Side-chain changes in a minibinder against phycoerythrobilin synthase

The surface this binder covers on phycoerythrobilin synthase, from Prochlorococcus phage P-SSM2, combines strands bearing nonpolar and acidic side chains, loops rich in phenylalanine, and helices that present aromatic rings. All structures and binding outcomes here are computed predictions, not measurements.

Target sequence: MTKNPRNNKPKKILDSSYKSKTIWQNYIDALFETFPQLEISEVWAKWDGGNVTKDGGDAKLTANIRTGEHFLKAREAHIVDPNSDIYNTILYPKTGADLPCFGMDLMKFSDKKVIIVFDFQHPREKYLFSVDGLPEDDGKYRFFEMGNHFSKNIFVRYCKPDEVDQYLDTFKLYLTKYKEMIDNNKPVGEDTTVYSDFDTYMTELDPVRGYMKNKFGEGRSEAFVNDFLFSYK

Starting binder, 70 residues: GIVEKRLYKDEDDDLYTLGIVLKSPKTGEEYLVFVFFQSDSDEELDPNDITVEDLGDNAVISFIFYRVKR

The two are predicted to dock like this:
Amino acid sequence: MTKNPRNNKPKKILDSSYKSKTIWQNYIDALFETFPQLEISEVWAKWDGGNVTKDGGDAKLTANIRTGEHFLKAREAHIVDPNSDIYNTILYPKTGADLPCFGMDLMKFSDKKVIIVFDFQHPREKYLFSVDGLPEDDGKYRFFEMGNHFSKNIFVRYCKPDEVDQYLDTFKLYLTKYKEMIDNNKPVGEDTTVYSDFDTYMTELDPVRGYMKNKFGEGRSEAFVNDFLFSYK
Amino acid sequence: GIVEKRLYKDEDDDLYTLGIVLKSPKTGEEYLVFVFFQSDSDEELDPNDITVEDLGDNAVISFIFYRVKR
Repeated sequence: MTKNPRNNKPKKILDSSYKSKTIWQNYIDALFETFPQLEISEVWAKWDGGNVTKDGGDAKLTANIRTGEHFLKAREAHIVDPNSDIYNTILYPKTGADLPCFGMDLMKFSDKKVIIVFDFQHPREKYLFSVDGLPEDDGKYRFFEMGNHFSKNIFVRYCKPDEVDQYLDTFKLYLTKYKEMIDNNKPVGEDTTVYSDFDTYMTELDPVRGYMKNKFGEGRSEAFVNDFLFSYK
Repeated sequence: GIVEKRLYKDEDDDLYTLGIVLKSPKTGEEYLVFVFFQSDSDEELDPNDITVEDLGDNAVISFIFYRVKR
């Protein structure tokens, strides 16, 4: 294995915006303090975009699979480049109890803007559980009017990067609610076929491929989409 | 395939949400995916002309997958 010895392009790796310490750390800590059984069982990838870089910097990805009692997995992706810091985790419960996945997109995509999303994503579009005590729909979610299963319990907020922790208490409410779902139902089913059609279909449609290709190149993008994001084919 | 794209301009004039409705030909199940991006040329954006690849570094795609209620 050899490095390309002719790659002498300057890199802005000393830019403080590339630091590995994330603005999402308090969210990540709260998540795994709530579900301490979710331990990394696989470091699926740790990528550096040094082979495919944009002007001004290198992207980095860490992608982990966590497993633990009552969960099929949690798939955890963290992407950082000069302009963005994106943390995504989706918790997949064991099956048989008709529980939703719990997902979050914690997305800084510029020095001025952050989008925070928490959502319960139910495979059959049914809530068989209480969401009492979570924020009510305040109309701001209505820009997602194309589907209505978001209208009751999706949390979407925009803020500046230095304001992200203002929603941490709300995130903990979502975590507490999800922990209640898990603890009350104790799901143990291993069947993943509920996800097979979705994962196959999403792999074909490339909803993430272009984004990942820009940061890590085509080969890594294909692997990420096919083998990490949509692995229950 | 893709059965609908809709573009929403948020209260922040610079921020857009592209909603894409996907329908499985096998099961008929519909899914909603969101792409968030900024653009300072906010007139005349046609959702049917937008791809995530074309948005480049200005886009952040949602990795959460949403099911559209029928």

Each variant is compared with the parent sequence, the best design so far. Residues belong to the binder unless marked as the target's.

1. Only variants that improve predicted binding are kept. Does V21I+A59P+I64T+F65K qualify?

Result: It doesn't; predicted binding goes down. In the parent, Ile64 rests against target Gly103, Met104 and Asp105, Phe65 against target Phe198, and Val21 against target Met146, while Ala59 grazes target Tyr211. The variant cannot be placed reliably. A more polar loop or a proline in a strand could be responsible.

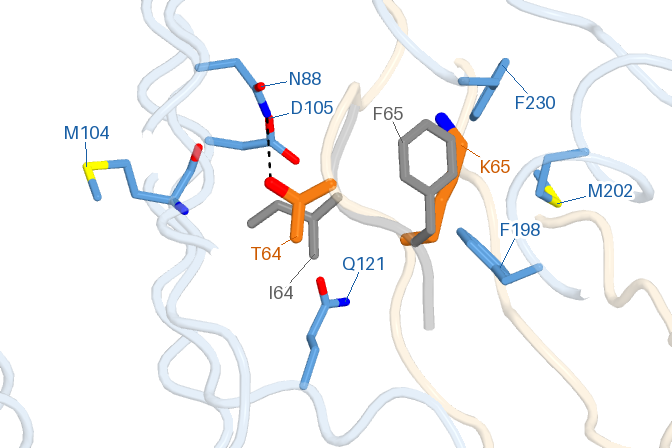
I64T and F65K, with old side chains in gray, new ones in orange, and target residues including Met104, Asp105 and Phe198 in blue. These views use one predicted model apiece and draw its polar contacts as dashes; the text counts only contacts that most of the models share.

2. Pick the word for the predicted binding of Y31S+F63S: stronger or weaker?

Result: Weaker. The parent's Tyr31 reaches from a strand to target Phe198, and its loop residue Phe63 nestles among target Ile79, Ile86, Asn88, Val208 and Leu229. No dependable complex emerges with the serines, which are probably too small and polar for these largely nonpolar sites.

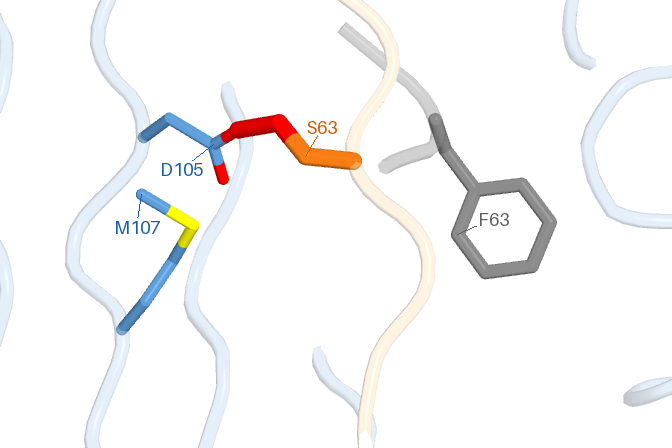
F63S near target Asp105 and Met107, with the old binder laid onto the new pose.

3. Is F36V+R67I positive, negative or null for affinity?

Result: Null, by prediction. On the third strand, Phe36 touches target Met107 and Ile115, whereas Val36 meets target Phe109. Ile67 keeps the arginine's contact with target Glu125 and adds target His122. The binder shifts, and gains and losses seem to cancel.

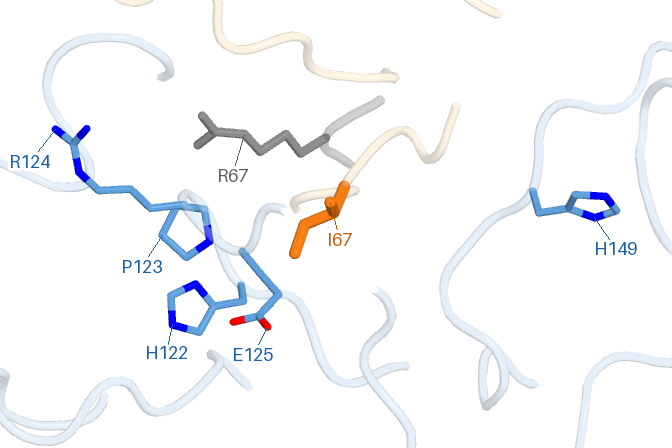
R67I beside target His122, Glu125 and His149.

4. True or false: D12Y+V21Y+F63Y+R67K would outperform the parent sequence.

Result: False; the two are predicted to tie. As the binder moves, Tyr12 gains contact with target Lys113 and Tyr158, position 21 trades target Met146 for His149, and Lys67 forms a salt bridge with target Glu125. Possibly offsetting this, Tyr63 loses target Ile79 and Ile86, along with backbone hydrogen bonds to target Arg75 and Asp105.

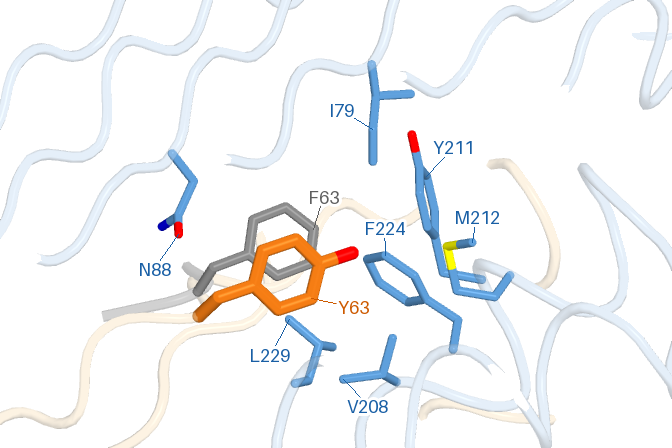
F63Y among target Ile79, Asn88, Val208 and Leu229.

5. True or false: with G1M+Y66F, the binder no longer binds as well as the parent sequence.

Result: False; it is expected to bind about as well. Met1 loses the glycine's backbone hydrogen bond to target Tyr201. In a shifted pose, Phe66 keeps target Ile154 and exchanges target Gln121 for Val117 and Asp119, suggesting that the tyrosine hydroxyl is dispensable here.

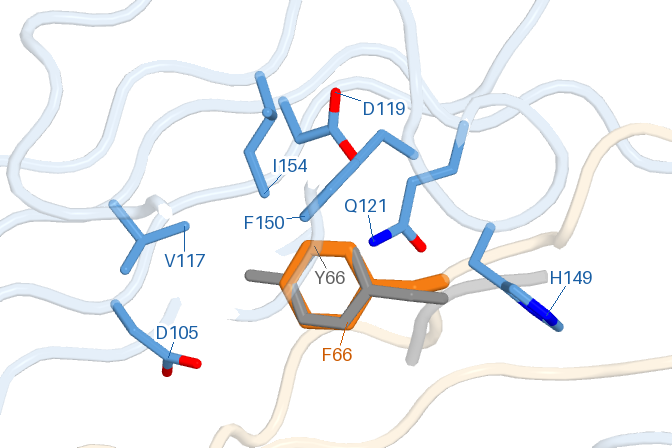
Y66F with target Val117, Asp119, Gln121 and Ile154.

6. How does L15W+V33L+Q38T+I64Y fare against the parent sequence?

Result: About equally, as modelled. The binder resettles, and Tyr64 lies against target Val117, Gln121 and Ile154, away from the isoleucine's partners. Trp15 keeps target Phe109 but loses target Ile115, Leu33 retains target Met202, and Thr38 gives up only glancing contacts. A ring at position 64 appears tolerable.

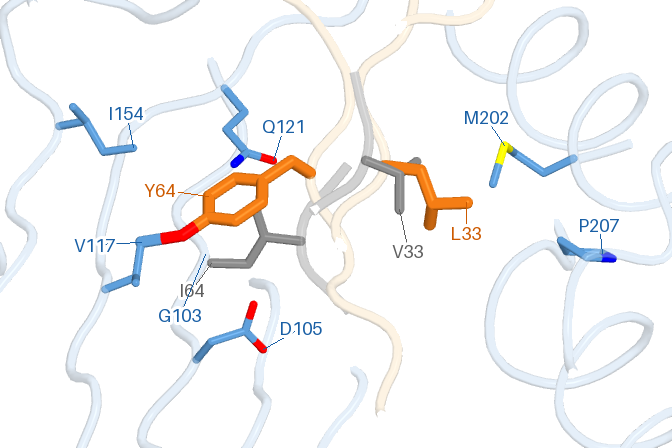
I64Y and V33L with target Val117, Gln121, Ile154 and Met202.

7. If the budget covers only improvements, does A59V+I61V qualify?

Result: It qualifies; predicted binding goes up. Both changes lie on the fourth strand. Val59 sits against target Tyr211, which alanine only brushes, while Val61 keeps the isoleucine's contacts with target Pro207, Val208 and Tyr211. Fuller packing on this helical patch may explain the gain, though neither change is tested alone. This variant becomes the parent sequence.

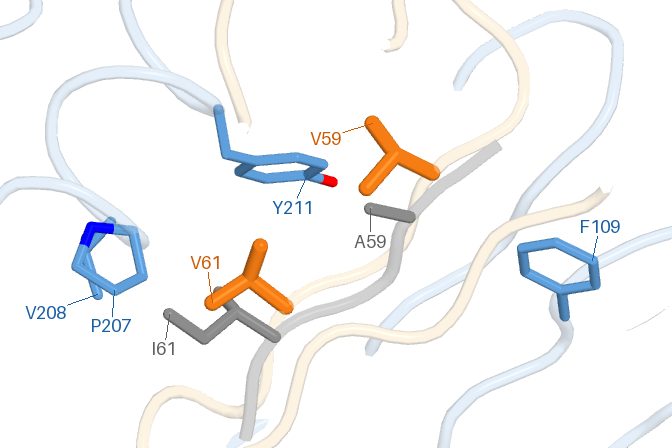
A59V and I61V with target Phe109, Pro207, Val208 and Tyr211.

8. Stronger or weaker: which describes binding with S24V+T51Y+V52L+D57I?

Result: Far weaker, by prediction. In the new parent, Ser24 touches target Tyr201, Thr51 skims target Asp206, Val52 meets target Pro207 and Tyr211, and Asp57 hydrogen-bonds to the backbone of target Lys54. Crowding or the loss of that bond could matter, but the variant has no trustworthy pose to inspect.

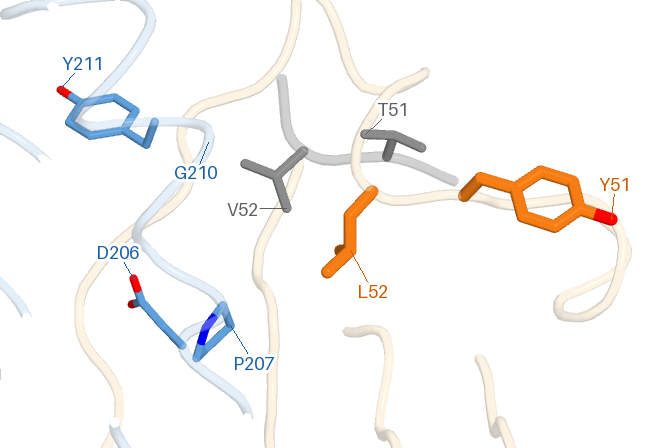
T51Y and V52L near target Asp206, Pro207, Gly210 and Tyr211.

9. How would you rate R6Y+T51N+E53T+F63L for affinity: positive, negative or null?

Result: Negative, according to the prediction. Replacing Glu53 removes a salt bridge to target Lys213 and a backbone hydrogen bond to target Asn214, and neither Thr53 nor Asn51 holds a steady contact. The binder shifts, with position 6 moving from target Phe143 to Met146 and Phe150. Leu63 fills less of its pocket than phenylalanine but adds backbone hydrogen bonds. The lost charge pair is one plausible cause.

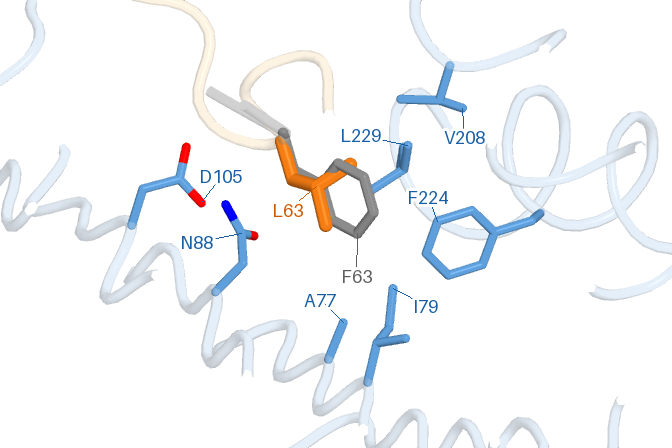
F63L among target Ala77, Ile79, Asn88, Val208 and Phe224.

10. True or false: V52L+S62P+I64F+K69R would outperform the parent sequence.

Result: False; it is predicted to underperform by a wide margin. The parent's Val52 and Ile64 lie snugly against the target, while Ser62 and Lys69 touch it lightly. The variant's placement is too uncertain to give contacts. Proline may distort the loop, and V52L is also suspect because variant 8 shares it.

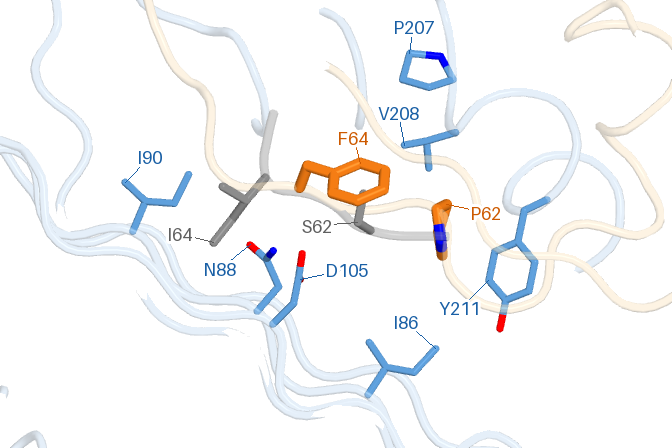
S62P and I64F near target Asn88, Ile90, Asp105 and Val208.

11. True or false: T17I+F34I leaves the binder weaker than the parent sequence.

Result: False; computed binding is about the same. Both strand positions still touch target Phe143, although Ile17 cannot make the threonine's hydrogen bond to target Tyr158, and Ile34 loses target Phe144 and Phe150. New contacts in the shifted pose, such as Ile20 with target Leu205, may compensate.

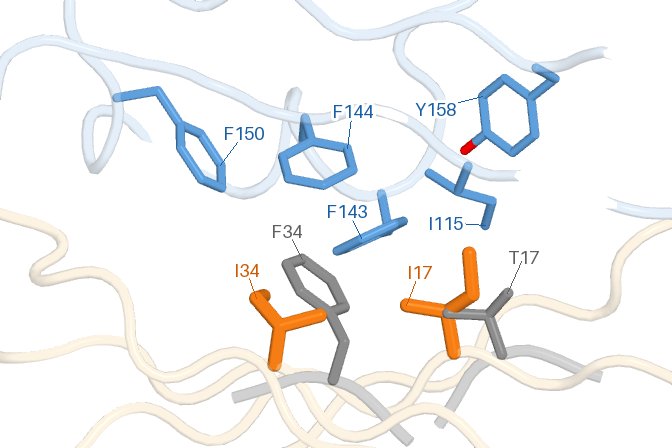
T17I and F34I with target Phe143, Phe144, Phe150 and Tyr158.

12. Briefly, how does K26V+I64N+F65I+V68L compare with the parent sequence?

Result: It is predicted to fare far worse. In the parent, Ile64 covers target Ile90 and Gly103 through Asp105, and Phe65 meets target Phe198, Met202 and Phe230. Val68 pairs its backbone with target His149, and Lys26 grazes target Asp197. The variant finds no convincing fit. As in variant 1, a polar residue at 64 may be costly to bury.

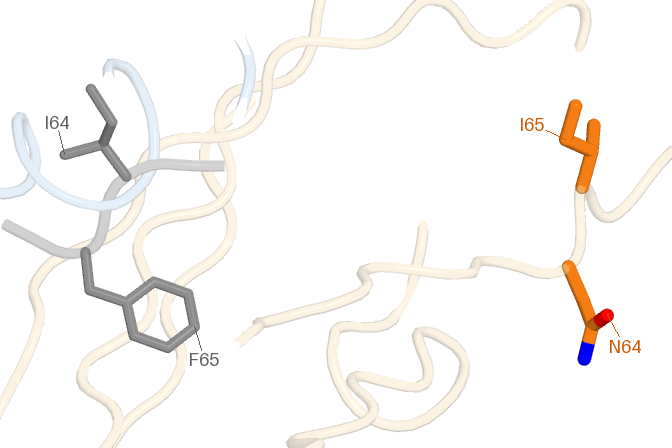
I64N and F65I, with the old binder superimposed on the new pose.

13. Does I64E+F65K qualify as an improvement?

Result: It doesn't; predicted binding falls sharply. Two neighboring nonpolar residues, both nestled against the target, become charged, and no reliable complex results. Glu64 would face target Asp105, so repulsion is a reasonable inference, though this variant cannot separate the two changes.

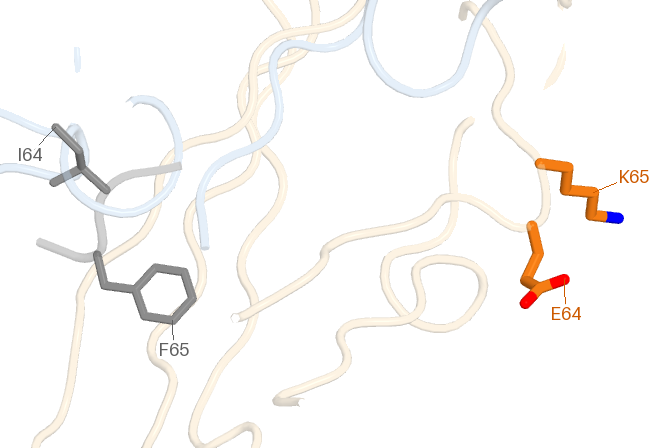
I64E and F65K, with the old binder overlaid on the new pose.

14. Is binding stronger or weaker with L32V+V61I+F63L+F65K?

Result: Stronger, as predicted by the model. Lys65 keeps the phenylalanine's contacts with target Phe198 and Met202 and adds a salt bridge to target Asp206, as suits a long carbon chain with a charged tip. Leu63 touches less than Phe63 but retains target Asn88 and Val208 and the backbone bond to target Asp105. Val32 keeps target Phe150 while losing target Phe143, and Ile61 has the same partners as valine.

No single change can be credited, but the setbacks in variants 1 and 13 now point toward losing Ile64, and that in variant 9 toward the changes accompanying F63L. This variant becomes the parent sequence.

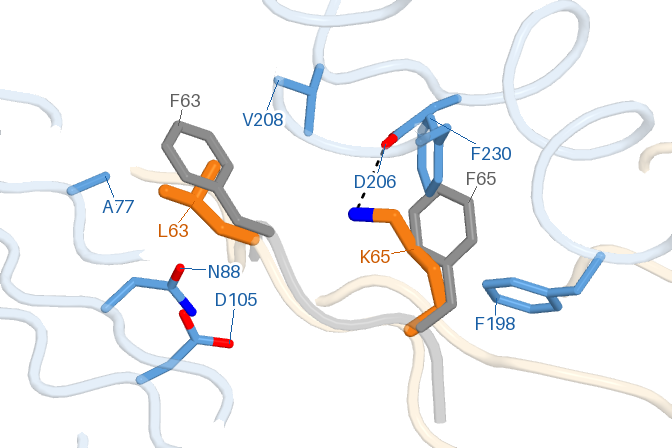
F63L and F65K with target Asn88, Asp105, Phe198, Asp206 and Val208.

15. Is Y31F+I64F positive, negative or null for affinity?

Result: Most likely null, by prediction. Phe31 meets target Phe198 and Met202 just as tyrosine does. Phe64 preserves the isoleucine's contacts, including the backbone bond to target Asp105, and also reaches target Asn88. The ring seems to fit, making I64F a less likely cause of the drop in variant 10.

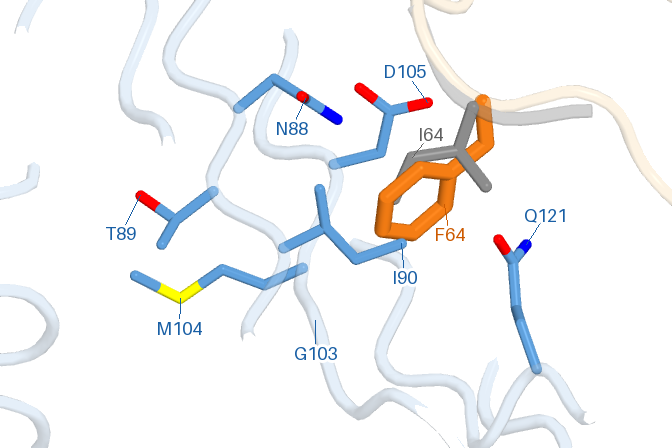
I64F against target Asn88, Ile90, Met104, Asp105 and Gln121.

16. True or false: E29D+V59A would outperform the parent sequence.

Result: True; it is predicted to bind better. Ala59 replaces the valine's packing against target Tyr211 with a backbone hydrogen bond to it. Position 29 has no steady target contact before or after. Elsewhere, Leu63 reaches target Phe224, and Asp57 trades a backbone bond to target Lys215 for a salt bridge, while nearing the like-charged target Asp81. Since the opposite change at 59 accompanies a gain in variant 7, its effect may depend on context, and the contacts explain this result only partly. Both changes are kept.

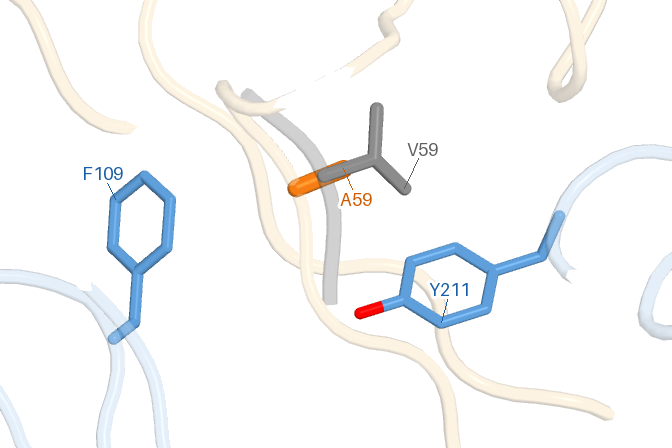
V59A beside target Phe109 and Tyr211.

Variant 16 is the best design overall and is predicted to bind far better than the start. With positions 59 and 61 restored, its net changes are E29D+L32V+F63L+F65K.

Final sequence: GIVEKRLYKDEDDDLYTLGIVLKSPKTGDEYVVFVFFQSDSDEELDPNDITVEDLGDNAVISLIKYRVKR

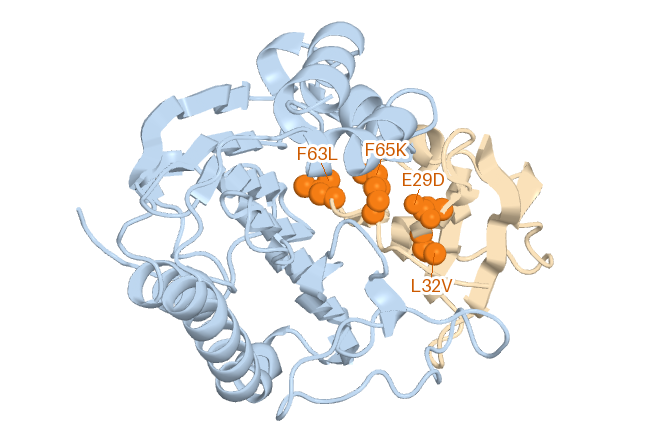
The whole final complex, with the target pale blue, the binder pale orange, and side chains that differ from the start as orange spheres.

The predictions favor an interface built around the binder's fourth strand and the loop after it. They favor isoleucine or valine at 61 against target Pro207, Val208 and Tyr211, and leucine or an aromatic ring at 63 against target Asn88 and Val208. Position 64 suits isoleucine or a ring against the target's strands, and, with Ile64 present, lysine at 65 can pair with target Asp206. The best design also keeps Glu53 opposite target Lys213, Val52 on target Tyr211, a ring at 31 on target Phe198, and nonpolar residues at 32 and 34 against the target's phenylalanine-rich loop.

The predictions most consistently disfavor threonine, asparagine or glutamate at 64. Serines at 31 and 63, prolines at 59 or 62, leucine at 52 and loss of Glu53 also accompany poorer predicted binding, although each of these warnings rests on variants with several changes.